Target, an Hpt domain-containing protein from Pseudomonadota: MAIESVENDTPLVDEAALDELRSIMEEEFVDVLQVFLEESVNLMSEIHTGFEEESENLTRAVHTLKSCSKNVGAMRLGGIAEKMEACLVKEDMAAAKTNLEELQDVFTQSHVLIKQCMQNDMHKVA

Starting antibody Fv (numbered sequentially along each chain; H: is heavy, L: is light, and target residues have no prefix): VH: EVQLLESGGGLVQPGGSLRLSCAASGFTFGIYAMGWVRQAPGKGLEWVSSINYRSSRTYYADSVKGRFTISRDNSKNTLYLQMNSLRAEDTAVYYCAKMALIVSPDDEDYWGQGTLVTVSS VL: DIQMTQSPSSLSASVGDRVTITCRASQYIYSFLNWYQQKPGKAPKLLIYSASNLQSGVPSRFSGSGSGTDFTLTISSLQPEDFATYYCQQGLTSSETFGQGTKVEIK

All structures and outcomes here come from computer prediction, and none from laboratory measurement.

## Variant 1

Problem: With the starting design as the reference, what does A to E at position H:33 do?

Solution: It is predicted to impair binding. Neither side chain at this CDR-H1 position holds a steady contact with the target, so the contacts leave the loss unexplained.

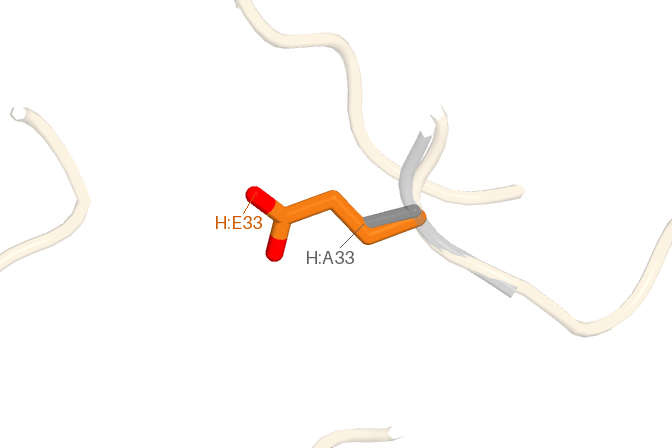
A to E at H:33, with no target residue near enough to draw; close-ups show old side chains in gray, new ones in orange and target residues in blue. The close-ups each come from a single predicted structure, whose polar contacts are dashed; the text goes by what most predictions agree on, which may be fewer bonds.

## Variant 2

Problem: What follows from Y to D at position H:32, Y to L at L:28 and Y to T at L:30?

Solution: Computed binding drops sharply, and the antibody cannot be placed reliably. In the reference, H:Y32 only grazes Q119 and H123, L:Y28 lies against H48 and Q104, and L:Y30 covers M44, Q104 and F107. Removing these rings may cost too much contact surface, though no single change can be blamed.

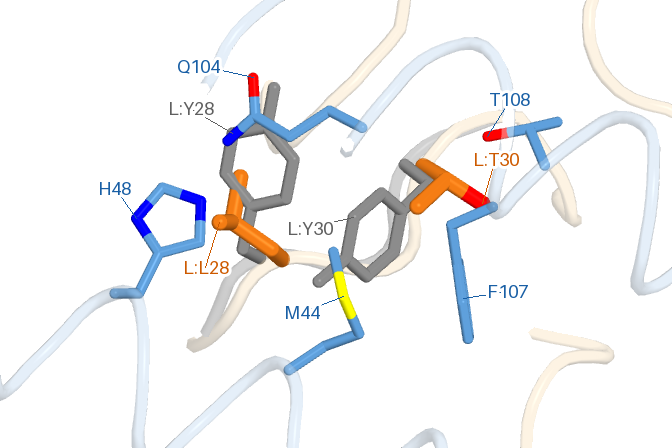
Y to L at L:28 and Y to T at L:30, overlaid on the reference pose near M44, H48, Q104 and F107.

## Variant 3

Problem: How does Y to K at position H:59, in CDR-H2, fare?

Solution: Predicted binding is greatly reduced. H:Y59 hydrogen-bonds to E38, whereas the lysine variant has no dependable pose. Lysine could in principle pair with glutamate, but charge apparently cannot substitute for the rigid ring and its hydroxyl.

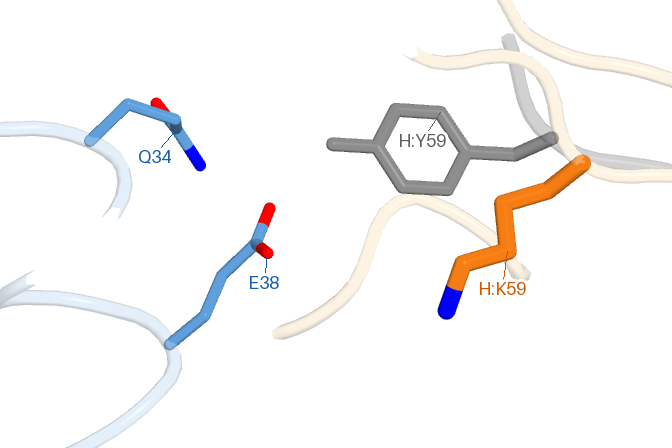
Y to K at H:59, overlaid on the reference pose beside Q34 and E38.

## Variant 4

Problem: What about Y to L at position H:59?

Solution: Computed binding falls steeply. Leucine cannot hydrogen-bond to E38 and finds no lasting contact, although H:D107 gains a bond to Q119. Hydrophobicity alone seems insufficient here.

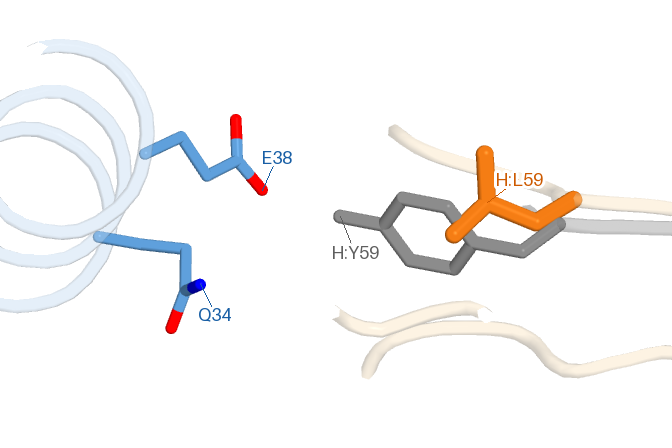
Y to L at H:59, with Q34 and E38.

## Variant 5

Problem: What comes of Y to L at position L:28, G to S at L:91 and S to N at L:94?

Solution: Predicted binding is improved, and this becomes the reference. In CDR-L3, L:S94 only brushed Q34 and E38, while the longer amide of L:N94 hydrogen-bonds to E38. L:91 still just skims K115, and L:L28 trades the tyrosine's contacts with H48 and Q104 for a faint touch on Q104. The new bond is a plausible contributor, but its effect is not isolated.

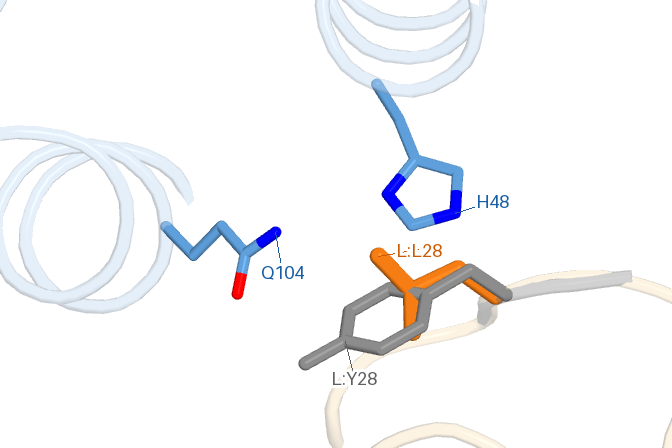
Y to L at L:28, with H48 and Q104.

## Variant 6

Problem: What is the effect of Y to P at position H:53, in CDR-H2?

Solution: Computed binding goes down. Tyrosine spans V30 and M122, but the compact proline reaches only M122. H:D107 also exchanges its packing against Q119 and H123 for a hydrogen bond to Q119. The lost packing may matter in this setting.

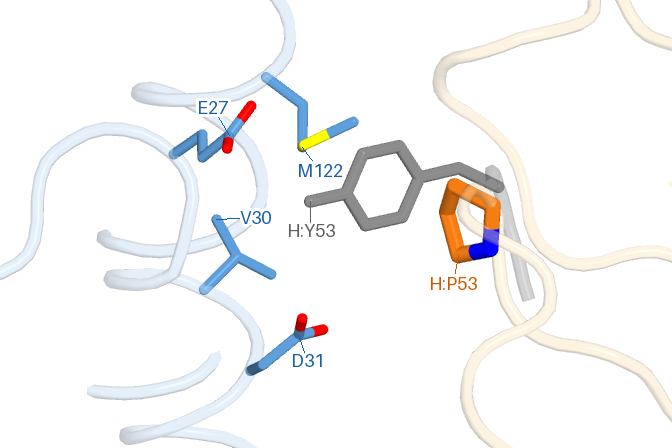
Y to P at H:53, with E27, V30, D31 and M122.

## Variant 7

Problem: How does A to E at position H:33 combine with Y to W at H:59?

Solution: The pair is predicted to improve binding and joins the reference. H:W59 keeps the hydrogen bond to E38 and also rests against Q34, while H:E33 still has no stable contact. L:N94 switches its bond from E38 to Q34, L:S91 gains a backbone bond to K115, and H:I31 meets A126, although H:D107 packs less against H123. An aromatic hydrogen-bond donor appears to suit H:59, but tryptophan's share of the gain is uncertain.

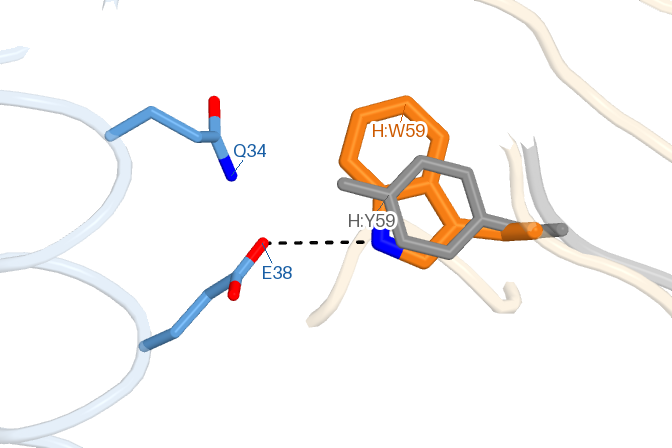
Y to W at H:59, with Q34 and E38.

## Variant 8

Problem: What happens with R to F at position H:54, L to F at H:101 and N to P at L:94?

Solution: Predicted binding is much reduced, and the pose moves. H:F54 meets M122 but cannot keep arginine's salt bridge to D31. In CDR-H3, H:L101 nestled among K115, M118, Q119 and M122, with a backbone bond to Q119; phenylalanine retains only K115. L:P94 loses the hydrogen bond to Q34. Any of these losses could contribute.

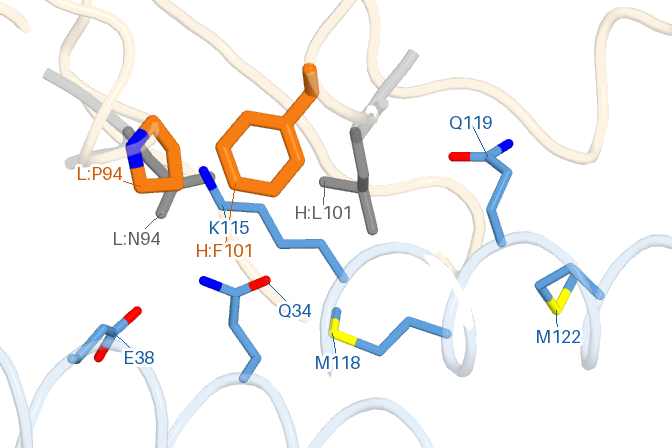
L to F at H:101 and N to P at L:94, with Q34, K115, M118, Q119 and M122.

## Variant 9

Problem: What results from R to V at position H:57 and Y to R at L:30?

Solution: Computed binding plunges, leaving no trustworthy pose. Valine cannot reproduce the salt bridge from H:R57 to E38, and arginine brings charge to the largely nonpolar patch that L:Y30 covered at M44, Q104 and F107. Either could be responsible.

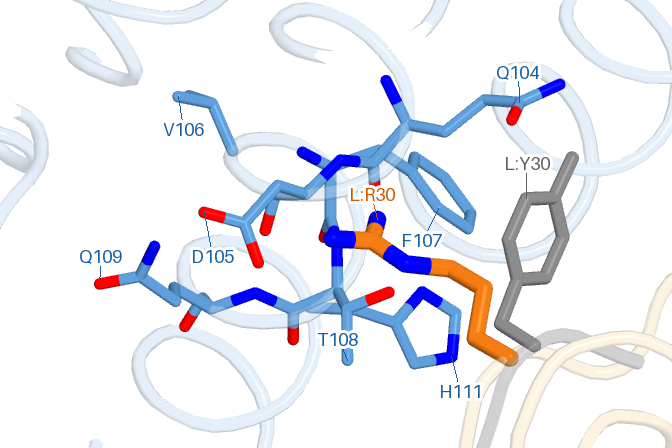
Y to R at L:30, overlaid on the reference pose near Q104, F107, T108 and H111.

## Variant 10

Problem: What do E to A at position H:33, I to N at H:102 and S to G at L:91 do?

Solution: They are predicted to impair binding. H:I102 leaned on K115 and Q116, whereas polar asparagine makes no steady contact. H:V103 takes up those partners, but H:L101 loses its bond to Q119, and H:I31 and H:Y53 leave M122. H:33 remains out of contact and L:G91 keeps the backbone bond to K115, so H:102 is the likeliest cause, though unproven.

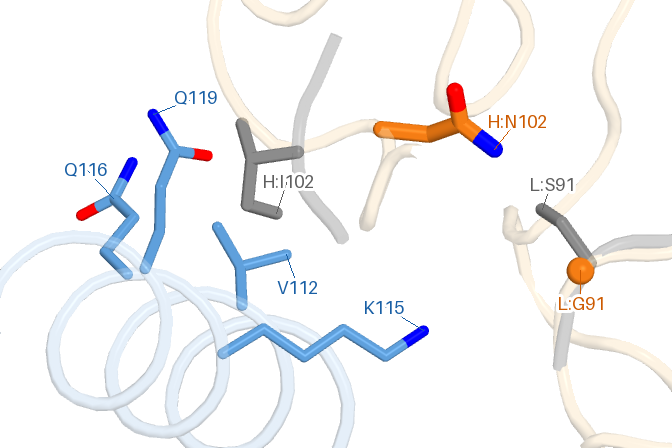
I to N at H:102 and S to G at L:91, with V112, K115, Q116 and Q119.

## Variant 11

Problem: How do L to E at position H:101 and F to L at L:32 fare?

Solution: Predicted binding suffers heavily. H:E101 loses all of leucine's contacts, perhaps because a carboxylate is ill suited to M118 and M122. In CDR-L1, the smaller L:L32 keeps T108 and H111 but misses V112. H:D107 also loses its bond to H123, and new contacts from H:Y32 and H:V103 apparently do not compensate.

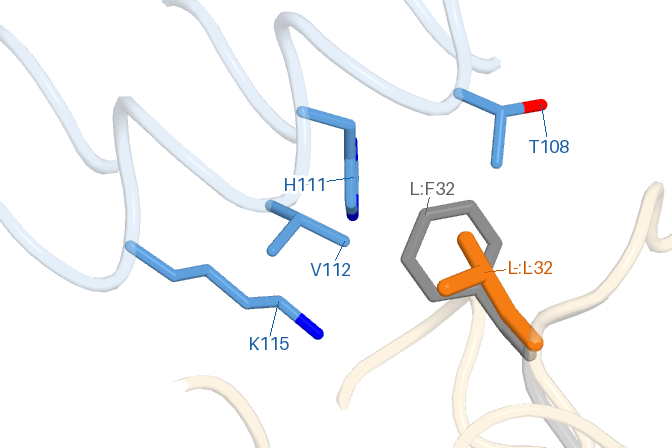
F to L at L:32, with T108, H111, V112 and K115.

## Variant 12

Problem: What does Y to P at position H:53 do in the current reference?

Solution: Computed binding goes up, and proline is carried forward. It keeps M122 but gives up V30 and tyrosine's hydrogen bond to the E27 backbone, while L:L92 gains a backbone bond to H111. The local contacts do not explain the gain. Since variant 6, only H:E33 and H:W59 have been added, so proline's effect seems to depend on one or both.

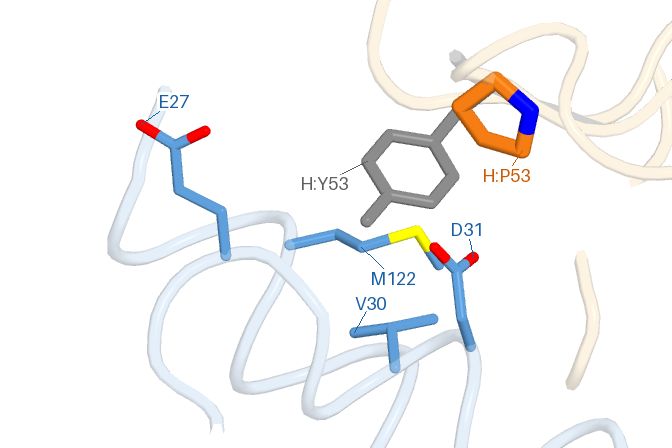
Y to P at H:53, with E27, V30, D31 and M122.

## Variant 13

Problem: What follows from W to Y at position H:59 and L to F at H:101?

Solution: Predicted binding is far weaker. H:Y59 bonds to E38 in place of tryptophan's contact with Q34. H:F101 lies against K115 and M118 but loses M122 and the Q119 bond, while H:I102 leaves K115 and Q116. Tyrosine served in earlier references, which suggests that the bulky phenylalanine unsettles CDR-H3, though it is not tested alone.

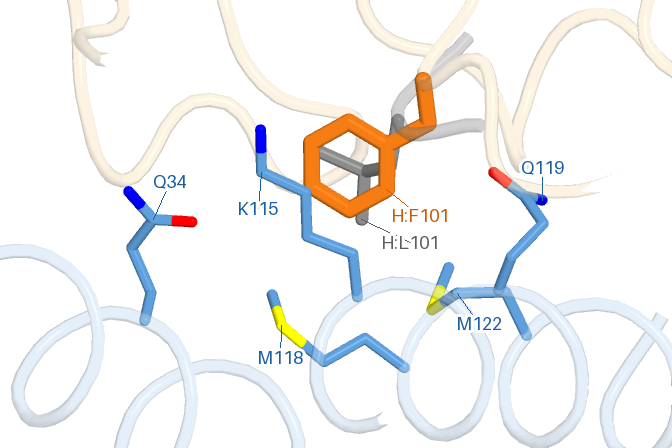
L to F at H:101, with K115, M118, Q119 and M122.

## Variant 14

Problem: What comes of Y to S at position H:32 and R to H at H:54?

Solution: Computed binding declines. H:R54 formed salt bridges with E27 and D31, but the shorter, mostly neutral histidine only grazes D31. H:S32 loses tyrosine's faint contacts with Q119 and H123, and CDR-H3 loosens at Q116 and H123. The missing charge is a plausible cause, although both changes may count.

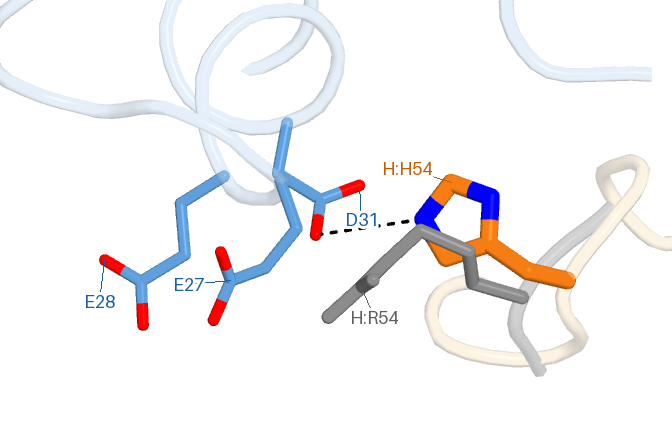
R to H at H:54, with E27, E28 and D31.

## Variant 15

Problem: What happens with L to T at position H:101 and Y to A at L:30?

Solution: The pair is predicted to impair binding severely, and the pose becomes uncertain. Both side chains shrink, probably leaving too little to cover M118 and M122 on one side and M44, Q104 and F107 on the other.

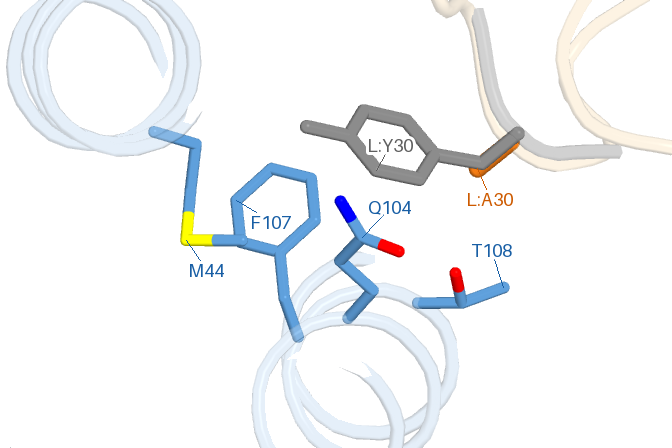
Y to A at L:30, overlaid on the reference pose near M44, Q104, F107 and T108.

## Variant 16

Problem: What do L to H at position H:101, I to T at H:102 and Y to L at L:30 do?

Solution: Computed binding goes down a long way. H:H101 merely skims K115, abandoning M118, Q119 and M122. H:T102 only brushes V112, where isoleucine fitted against V112, K115 and Q116. L:L30 keeps Q104 and F107 but misses M44. Smaller or more polar side chains seem to fill these sites poorly, though their effects cannot be separated.

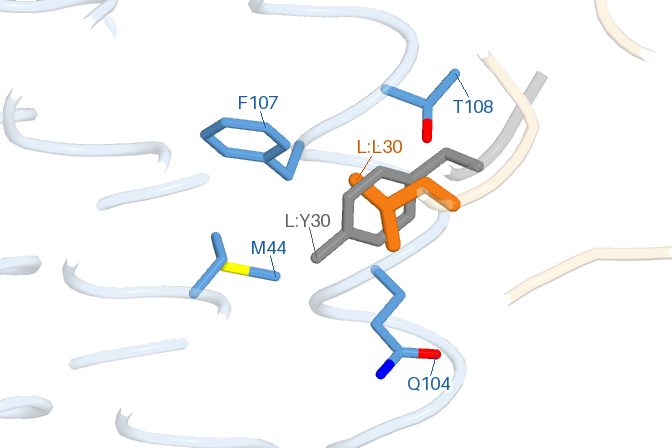
Y to L at L:30, with M44, Q104, F107 and T108.

## Variant 17

Problem: How do I to N at position H:102 and L to Y at L:28 fare?

Solution: Predicted binding is reduced. Asparagine again fails to hold the target, H:L101 loses M118 and its Q119 bond, and H:D107 loses its H123 bond. L:Y28 meets Q104 where leucine met H48. The echo of variant 10 points toward H:102, without isolating it.

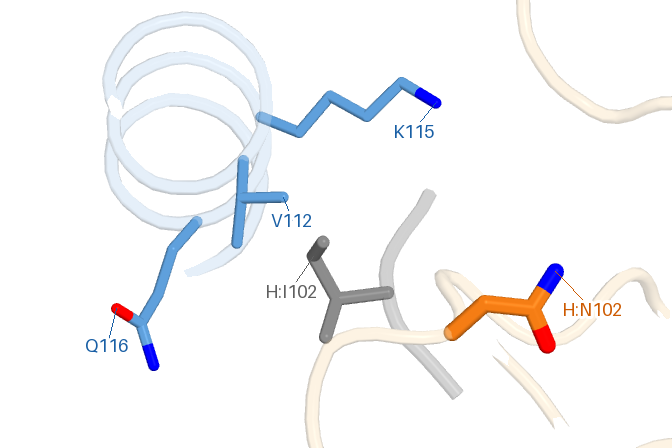
I to N at H:102, with V112, K115 and Q116.

## What the target wants

The best design is variant 12, with a confidently modelled interface and predicted binding far better than the start's: VH: EVQLLESGGGLVQPGGSLRLSCAASGFTFGIYEMGWVRQAPGKGLEWVSSINPRSSRTWYADSVKGRFTISRDNSKNTLYLQMNSLRAEDTAVYYCAKMALIVSPDDEDYWGQGTLVTVSS VL: DIQMTQSPSSLSASVGDRVTITCRASQLIYSFLNWYQQKPGKAPKLLIYSASNLQSGVPSRFSGSGSGTDFTLTISSLQPEDFATYYCQQSLTNSETFGQGTKVEIK

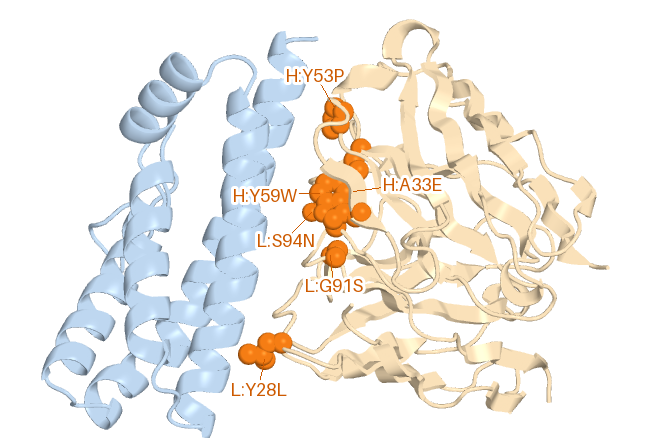
The final complex, with the target in pale blue, the binder in pale orange and side chains that differ from the start as orange spheres.

The predictions favor aliphatic side chains at H:L101 and H:I102, against the helical stretch from V112 to M122, with H:I31 and H:D107 engaging H123. They favor aromatic L:Y30 and L:F32 over M44, Q104, F107, T108, H111 and V112, with L:L92 alongside. Acidic E27, D31 and E38 suit the arginines at H:54 and H:57, while Q34 is met by H:W59 and the amide of L:N94. H:P53 helps only in the design carrying H:E33 and H:W59.

The predictions argue against lysine or leucine at H:59. Mostly on the evidence of combined changes, they also disfavor polar or aromatic replacements at H:101, polar ones at H:102, removing the ring at L:30, and losing either arginine.